Side-chain replacements in a minibinder against UbiE

The target is the ubiquinone biosynthesis protein UbiE.

Target sequence: MNIWDEIAYRYESWFETPLGKRADRAERNALLSLLEDFEGRYALEVGIGTGHFGCMLARRFDLVGLDLSAGMLRIARERCGDDLLGLVRGDALRLPFKDGIFDLVYAITVLEFLGDPRKAIGEMFRVTKKGGGVLLGVLNKRSSWAKKKKPGTIYEKAHYFELGELLPLLRSRGRTVWTSAVFFPPKEILSRFSVILEPLGRLLRRDRGALLFFLTIKGR

Starting binder sequence: MAEFIVYYLESDPDAGGEEVVEDEDGEERDTVTVYATPEALEYLIRNGFPVDDPDEAIVENVE

Computed backbone of the complex, before any changes:
């Protein structure tokens, strides 16, 4: 088993734990809620990784997945390659696409690991059609999950974002809506109350979910 | 889907392929690695990748 297979196995295995399953459901629900009325055919996932979100969204869009790692692309290909339009090896800081090709361009838990997340966001907007959507999912600095980083995981080195640093930037590019998800603490027992904590968190502590999700409709 | 490497003359120097290689005529080409069906690959060459002339793109089937 090579290093990429091991990384992917650990990543997907976490989503099979009770805590991970509940987090995954909350994240997918938030993502899909932003796309509820969205219309378009061609989508790009920047940083597709194992295809965790891409395999789901490939059923709705003609989806291209991009990743810098050939190892991750092989794994995404094995998991749902038949459902994807294509997989492309590339750098989020210099996307190998023409301007304005995609109806939707999205990145989920990718910007946290880039040296220049603003450049990556710029590239995402460049390849998005006018009137198309750019969706970001990022780790939220203001959540309880940010205080409980596990040593030796990829999250230890991730740059967490706050609403205030991204929302003005995104609004300068177009009409932006946002939500957050995963309001239960990173404790398996407490996550059992997710059915109650998710709507309650959205009502009372809207900006405190473990992930922030943004959808910006590209202006002009 | 199969693995392809596309060698193309770029139409947009700001858009990035992986590497620049020299073709048989001495011209520099950008490369991009893509996994796709042949039909999807054709779509990406004509509409997606920053290719100057889709008819002059060179496609290598790695698999």
């Amino acid at each position: 088993m090579n290093i990429w297979d091991e990384i992917a196995y650990r990543y997907e295995s976490w989503f099979e734990t009770p805590l991970g399953k509940r987090a995954d459901r909350a994240e997918r629900n938030a993502l899909l809620s932003l796309l509820e009325d969205f219309e378009g055919r061609y989508a790009l996932e920047v940083g597709i990784g194992t295809g965790h979100f891409g395999c789901m969204l490939a059923r709705r869009f003609d989806l291209v997945g991009l990743d810098l790692s050939a190892g991750m692309l092989r794994i995404a290909r094995e998991r749902c390659g038949d459902d994807l339009l294509g997989l492309v090896r590339g750098d989020a800081l210099r996307l190998p696409f023409k301007d304005g090709i995609f109806d939707l361009v999205y990145a989920i838990t990718v910007l946290e690991f880039l040296g220049d997340p603003r450049k990556a966001i710029g590239e995402m907007f460049r390849v998005t059609k006018k009137g198309g959507g750019v969706l970001l999912g990022v780790l939220n600095k203001r959540s309880s999950w940010a205080k409980k980083k596990k040593p030796g995981t990829i999250y230890e080195k991730a740059h967490y974002f706050e609403l205030g640093e991204l929302l003005p930037l995104l609004r300068s590019r177009g009409r932006t809506v946002w939500t957050s998800a995963v309001f239960f603490p990173p404790k398996e027992i407490l996550s059992r109350f997710s059915v109650i904590l998710e709507p309650l968190g959205r009502l009372l502590r809207r900006d405190r979910g473990a992930l922030l999700f943004f959808l910006t409709i590209k202006g002009r | 889907m199969a693995e392809f490497i596309v060698y193309y003359l770029e139409s947009d120097p700001d858009a990035g392929g992986e590497e620049v290689v020299e073709d048989e005529d001495g011209e520099e080409r950008d490369t991009v690695t893509v996994y796709a069906t042949p039909e999807a690959l054709e779509y990406l060459i004509r509409n997606g990748f920053p290719v100057d002339d889709p008819d002059e793109a060179i496609v290598e089937n790695v698999e």

All structures and outcomes below are computed predictions, and none has been tested by experiment.

1. The first round applies N47V+F49L+E63P to the starting binder, the initial working design. N47 grazes the target's K98 and I101, F49 packs against its V88 and F97, and E63 forms a salt bridge with its R77. Checked in silico, the variant looks like a major downgrade. V47 remains peripheral, L49 keeps only F97, and P63 makes no lasting contact. The lost packing and charge pair may both contribute.

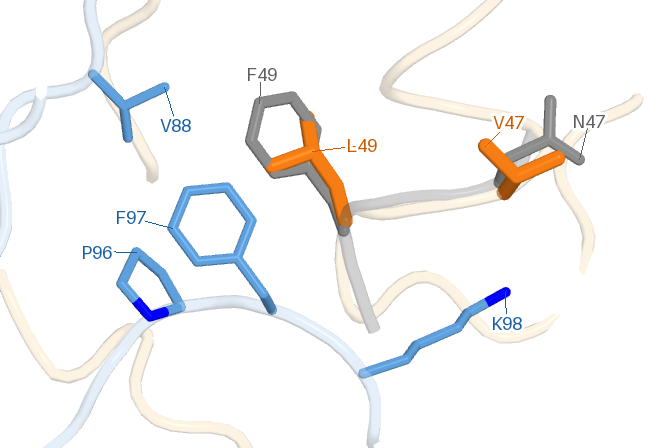
F49L and N47V near the target's V88, P96, F97 and K98, with old side chains gray, new ones orange and target residues blue. Each close-up shows one of several predicted models, with close polar atoms joined by dashes; a bond that most other predictions lack is treated as absent in the text.

2. In G16N+Y43K+F49R, loop residue G16 only skirts the target's R94 to P96, helical Y43 rests on its Y42 and L85, and F49 covers its V88 and F97. Following these replacements, the binder is predicted to bind far more weakly. N16 packs on R94, but K43 loses L85 and R49 has no stable partner. Charged side chains probably suit this hydrophobic surface poorly.

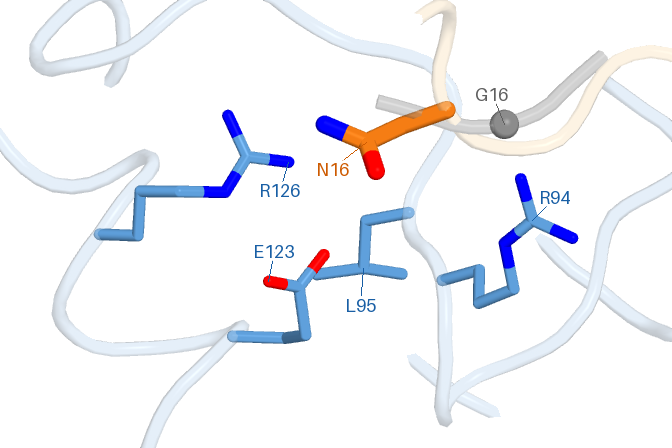
G16N with the target's R94, L95, E123 and R126.

3. V34S+Y35T alters the binder's third strand, where V34 packs on the target's V88, and Y35 lies against its L73, R77 and L87 while pairing with the L87 backbone. The pair leaves a much weaker predicted binder. The variant has no reliable pose, so its contacts cannot be read. Small polar side chains may bury too little surface to hold the strand in place.

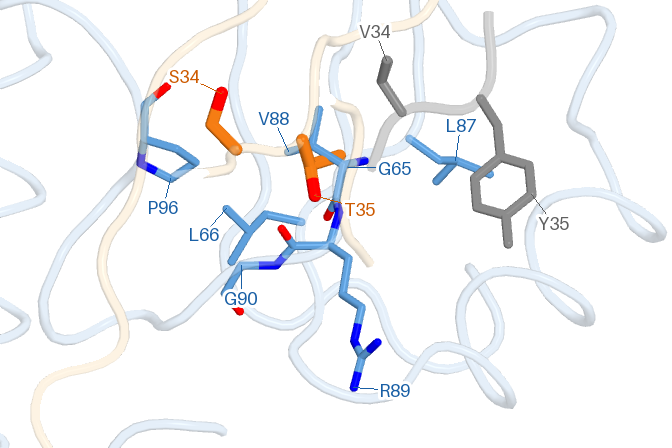
Y35T and V34S laid onto the earlier design's pose, with target residues including L87, V88 and R89.

4. D14K+R46Y replaces D14, a loop residue that brushes the target's R94, and R46, whose backbone hydrogen-bonds to its K98. Upon this change, the complex is predicted to form about as readily, and the working design stays. K14 is equally marginal and Y46 keeps the backbone bond, suggesting that neither original side chain contributes much here.

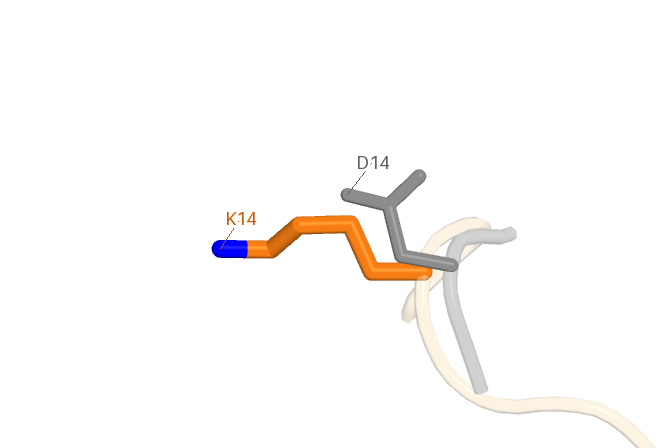
D14K, with no target residue close enough to be drawn.

5. Y35I+V51N revisits Y35, the partner of the target's L73, R77 and L87, along with V51, which scarcely reaches its K98. The computed verdict is neutral, and neither replacement is kept. I35 gives up L73 but retains the other packing and the backbone pairing, while N51 stays peripheral. A ring therefore seems dispensable at position 35 if enough hydrophobic bulk remains.

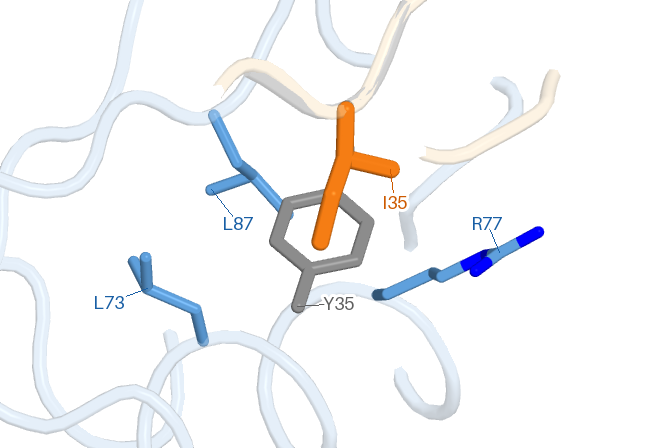
Y35I with the target's L73, R77 and L87.

6. A40M+G48E changes two helix positions: A40 touches the target's L85, and G48 forms a backbone hydrogen bond with its K98. In predicted binding, the working design has a large advantage. M40 still meets L85, and E48 adds contacts with the target's Y42 and I101, but the binder's Y43 loses its packing on Y42 and L85. The larger side chains may push the helix out of position.

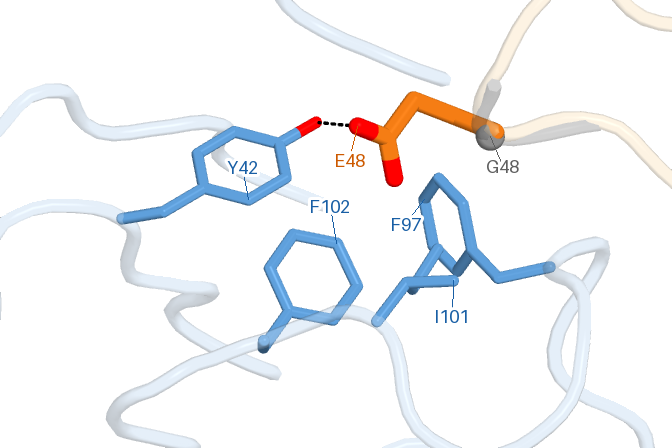
G48E with the target's Y42, F97, I101 and F102.

7. In A15S+V32Q+G48A, the A15 backbone bonds to the target's R94, V32 packs on its P96, and G48 pairs with its K98 backbone. In silico this looks like an upgrade, and it becomes the working design. Q32 keeps P96, adds V88 and hydrogen-bonds to the target's R89 backbone. A48 preserves the K98 bond. S15 makes only light contacts, while the binder's G16 and G17 now bond to R94. The reach of glutamine and the helix preference of alanine could both help, but no replacement is tested alone.

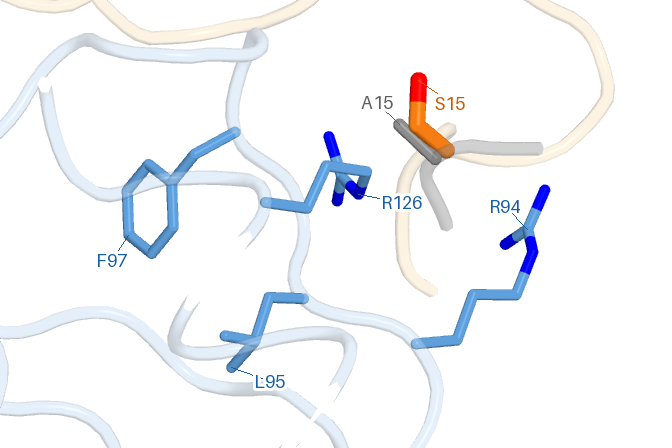
A15S with the target's R94, L95, F97 and R126.

8. D14S+G17S+A48I acts on D14 and G17, whose backbones now both bond to the target's R94, and on A48, paired with its K98. Following the change, modelled binding is weaker. I48 gains packing on the target's F97 and F102, but positions 14, 16 and 17 lose their R94 bonds, with only S15 gaining one. The binder's Y43 also leaves the target's L85. Both loop rearrangement and crowding of the helix are plausible causes.

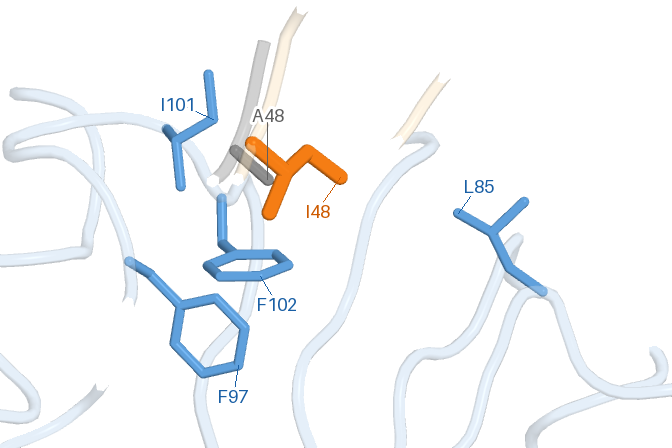
A48I with the target's L85, F97, I101 and F102.

9. E18D+A48T shortens E18, which packs on the target's R89 and forms a salt bridge with it, and enlarges A48 at the K98 backbone contact. This leaves a weaker binder in the prediction. D18 still touches R89 but loses the bridge, probably for lack of reach. T48 adds contacts with the target's Y42, F97 and F102, while the binder's G16 and G17 release R94.

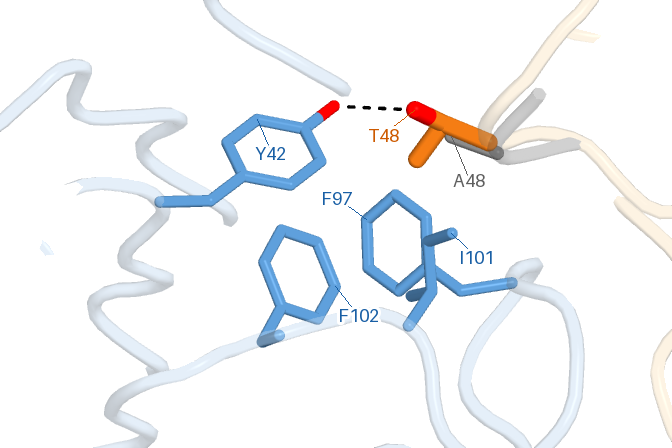
A48T with the target's Y42, F97, I101 and F102.

10. G16N+T33W replaces G16, bonded through its backbone to the target's R94, and T33, which pairs with and packs on its R89. Upon these replacements, the complex is expected to form less readily. W33 keeps the pairing and spreads over the target's L73, L87 and V88, but the binder's M1 loses its hold on R77. N16 packs on R94 without the bond, and P13 loses its R94 bond too. The added bulk may displace neighbouring contacts.

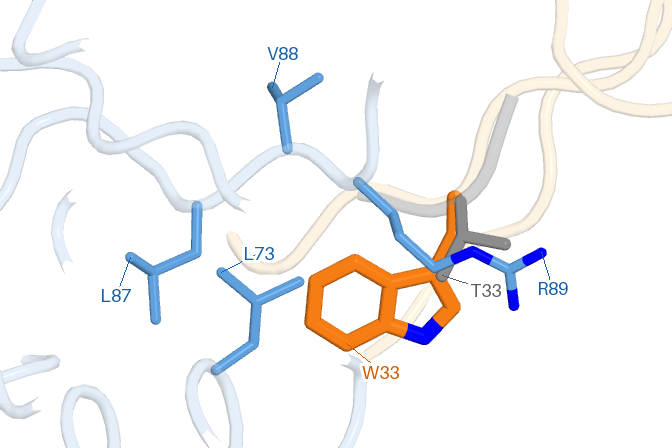
T33W with the target's L73, L87, V88 and R89.

11. G17S+A40G involves G17, another backbone partner of the target's R94, and A40, seated on its L85. The computed verdict is a loss. S17 only grazes the target's P96, the R94 bonds shift as in round 8, and G40 nearly loses L85. The loop may depend on glycine's conformational freedom, whereas glycine in the helix removes packing and may reduce stability.

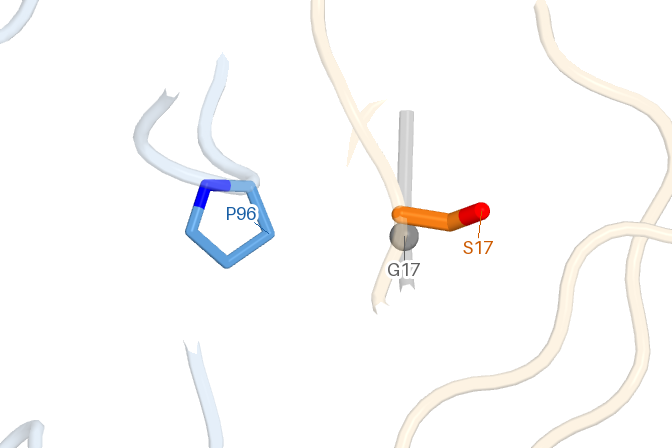
G17S with the target's P96.

12. In D14Q+Q32E+A48M, D14 bonds to the target's R94, Q32 engages its V88, P96 and R89 backbone, and A48 pairs with its K98. The predicted binding advantage goes to the working design. Q14 loses its bond, and E32 keeps only P96, consistent with a carboxylate being unable to donate a hydrogen bond as an amide can. M48 reaches the target's Y42, I101 and F102, but the binder's Y43 again leaves L85, which suggests crowding.

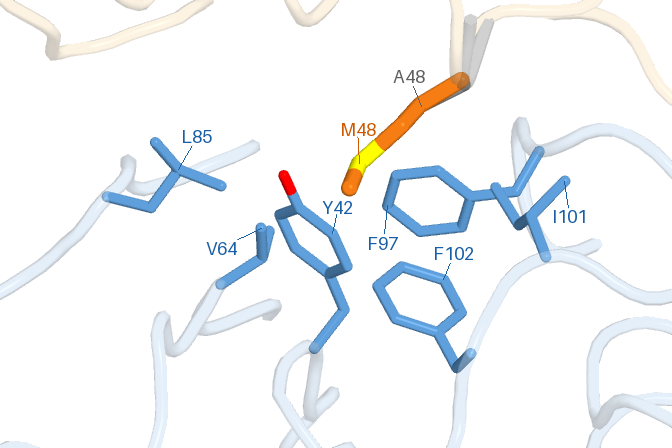
A48M with target residues including Y42, L85, I101 and F102.

13. A2K+A57V+I58T changes A2, at the fringe of the target's R77, and two residues with no persistent target contact. Checked in silico, it looks about even and is not carried forward. K2 remains marginal and the other two stay off the interface, which probably explains the tolerance.

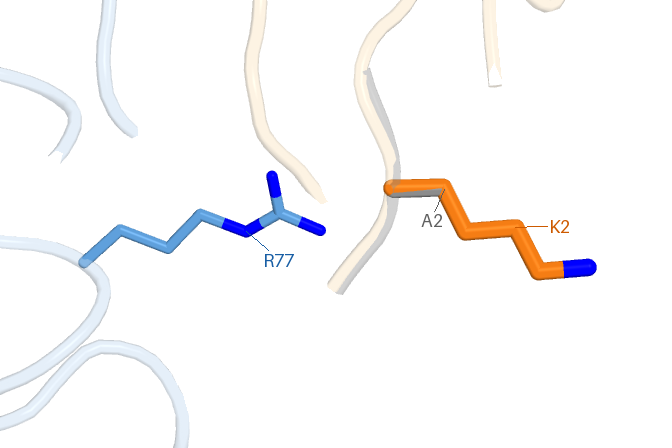
A2K with the target's R77.

14. T33V+Y43R replaces T33, paired with the target's R89, and Y43, packed on its Y42 and L85. Following this pair, predicted binding is weaker. V33 reproduces the threonine's contacts, whereas R43 keeps L85 but trades Y42 for a salt bridge with the target's D62. Losing the aromatic contact is the likelier cause, although it is not isolated.

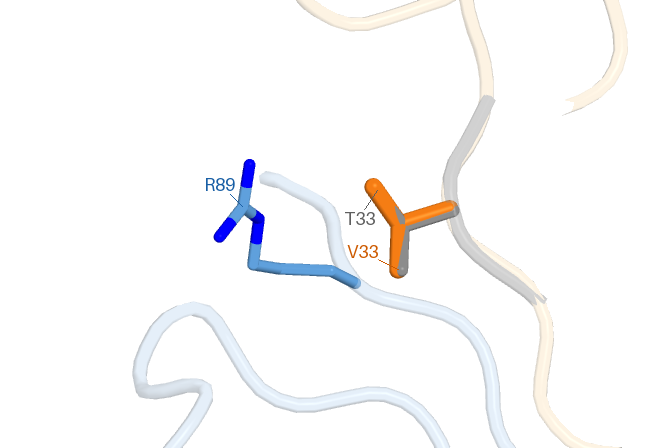
T33V with the target's R89.

15. S15M+D30R changes S15, which lightly touches the target's R94 to F97 and R126, and D30, a strand residue without a regular target partner. It leaves a stronger predicted binder, which becomes the working design. M15 bonds to R94 through its backbone, as G16 and G17 let go, and packs on the target's K98 and R126. Its flexible side chain may suit their long aliphatic stems. R30 sits near the like-charged R94, so its contacts offer no explanation for the gain.

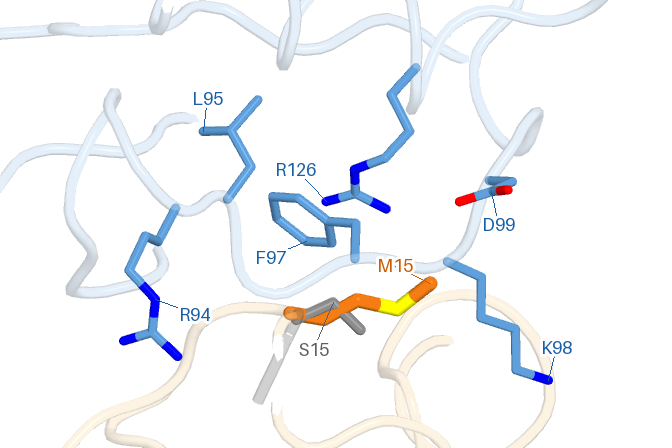
S15M with target residues including R94, K98 and R126.

16. In D14L+Y43F+R46K, D14 now only brushes the target's R94, Y43 packs on its Y42 and L85, and the R46 backbone bonds to its K98. Upon these replacements, the modelled complex forms less readily. L14 gains a backbone bond to R94, F43 keeps both partners, and K46 loses the K98 bond. That bond or the missing tyrosine hydroxyl may matter, but the contacts do not settle it.

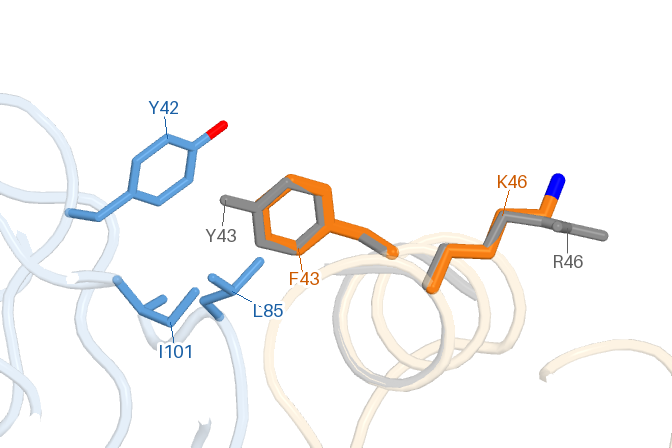
Y43F and R46K with the target's Y42, L85 and I101.

The best design overall comes from round 15. It carries A15M+D30R+V32Q+G48A relative to the start, and its interface is predicted with confidence.

Final binder sequence: MAEFIVYYLESDPDMGGEEVVEDEDGEERRTQTVYATPEALEYLIRNAFPVDDPDEAIVENVE

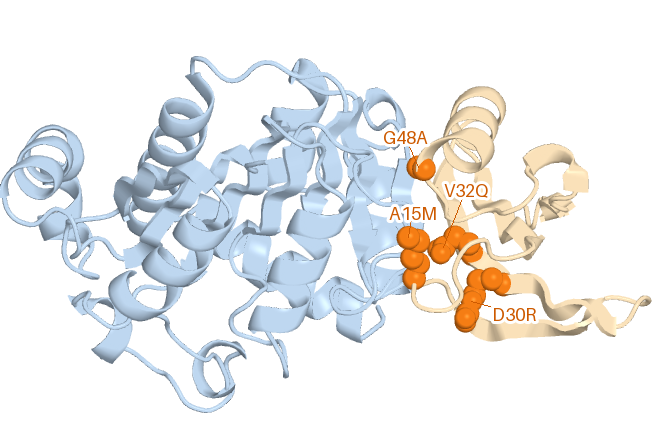
The whole final complex, with the target pale blue, the binder pale orange and side chains that differ from the start as orange spheres.

Against this target, the predictions favor a binder strand that pairs with the target's L87 and R89 through positions 33 and 35, with valine at 34, a sizeable hydrophobic residue at 35 and glutamine at 32. They favor F49 and P50 over the target's V88, P96 and F97 patch, and A40 and Y43 against its L85, with the tyrosine also covering Y42. Position 48 appears best kept small, as alanine, bonding to the target's K98 backbone. The binder's E18 and E63 supply acids for the target's R89 and R77, and the loop beside R94 fares best with methionine at 15 and glycines at 16 and 17.

The predictions disfavor positive charges at 43 and 49, small polar residues at 34 and 35 together, a shorter acid at 18, and anything tried at 48 that is larger than alanine, even when it adds contacts. Because every round combines replacements, these preferences for individual positions remain inferences.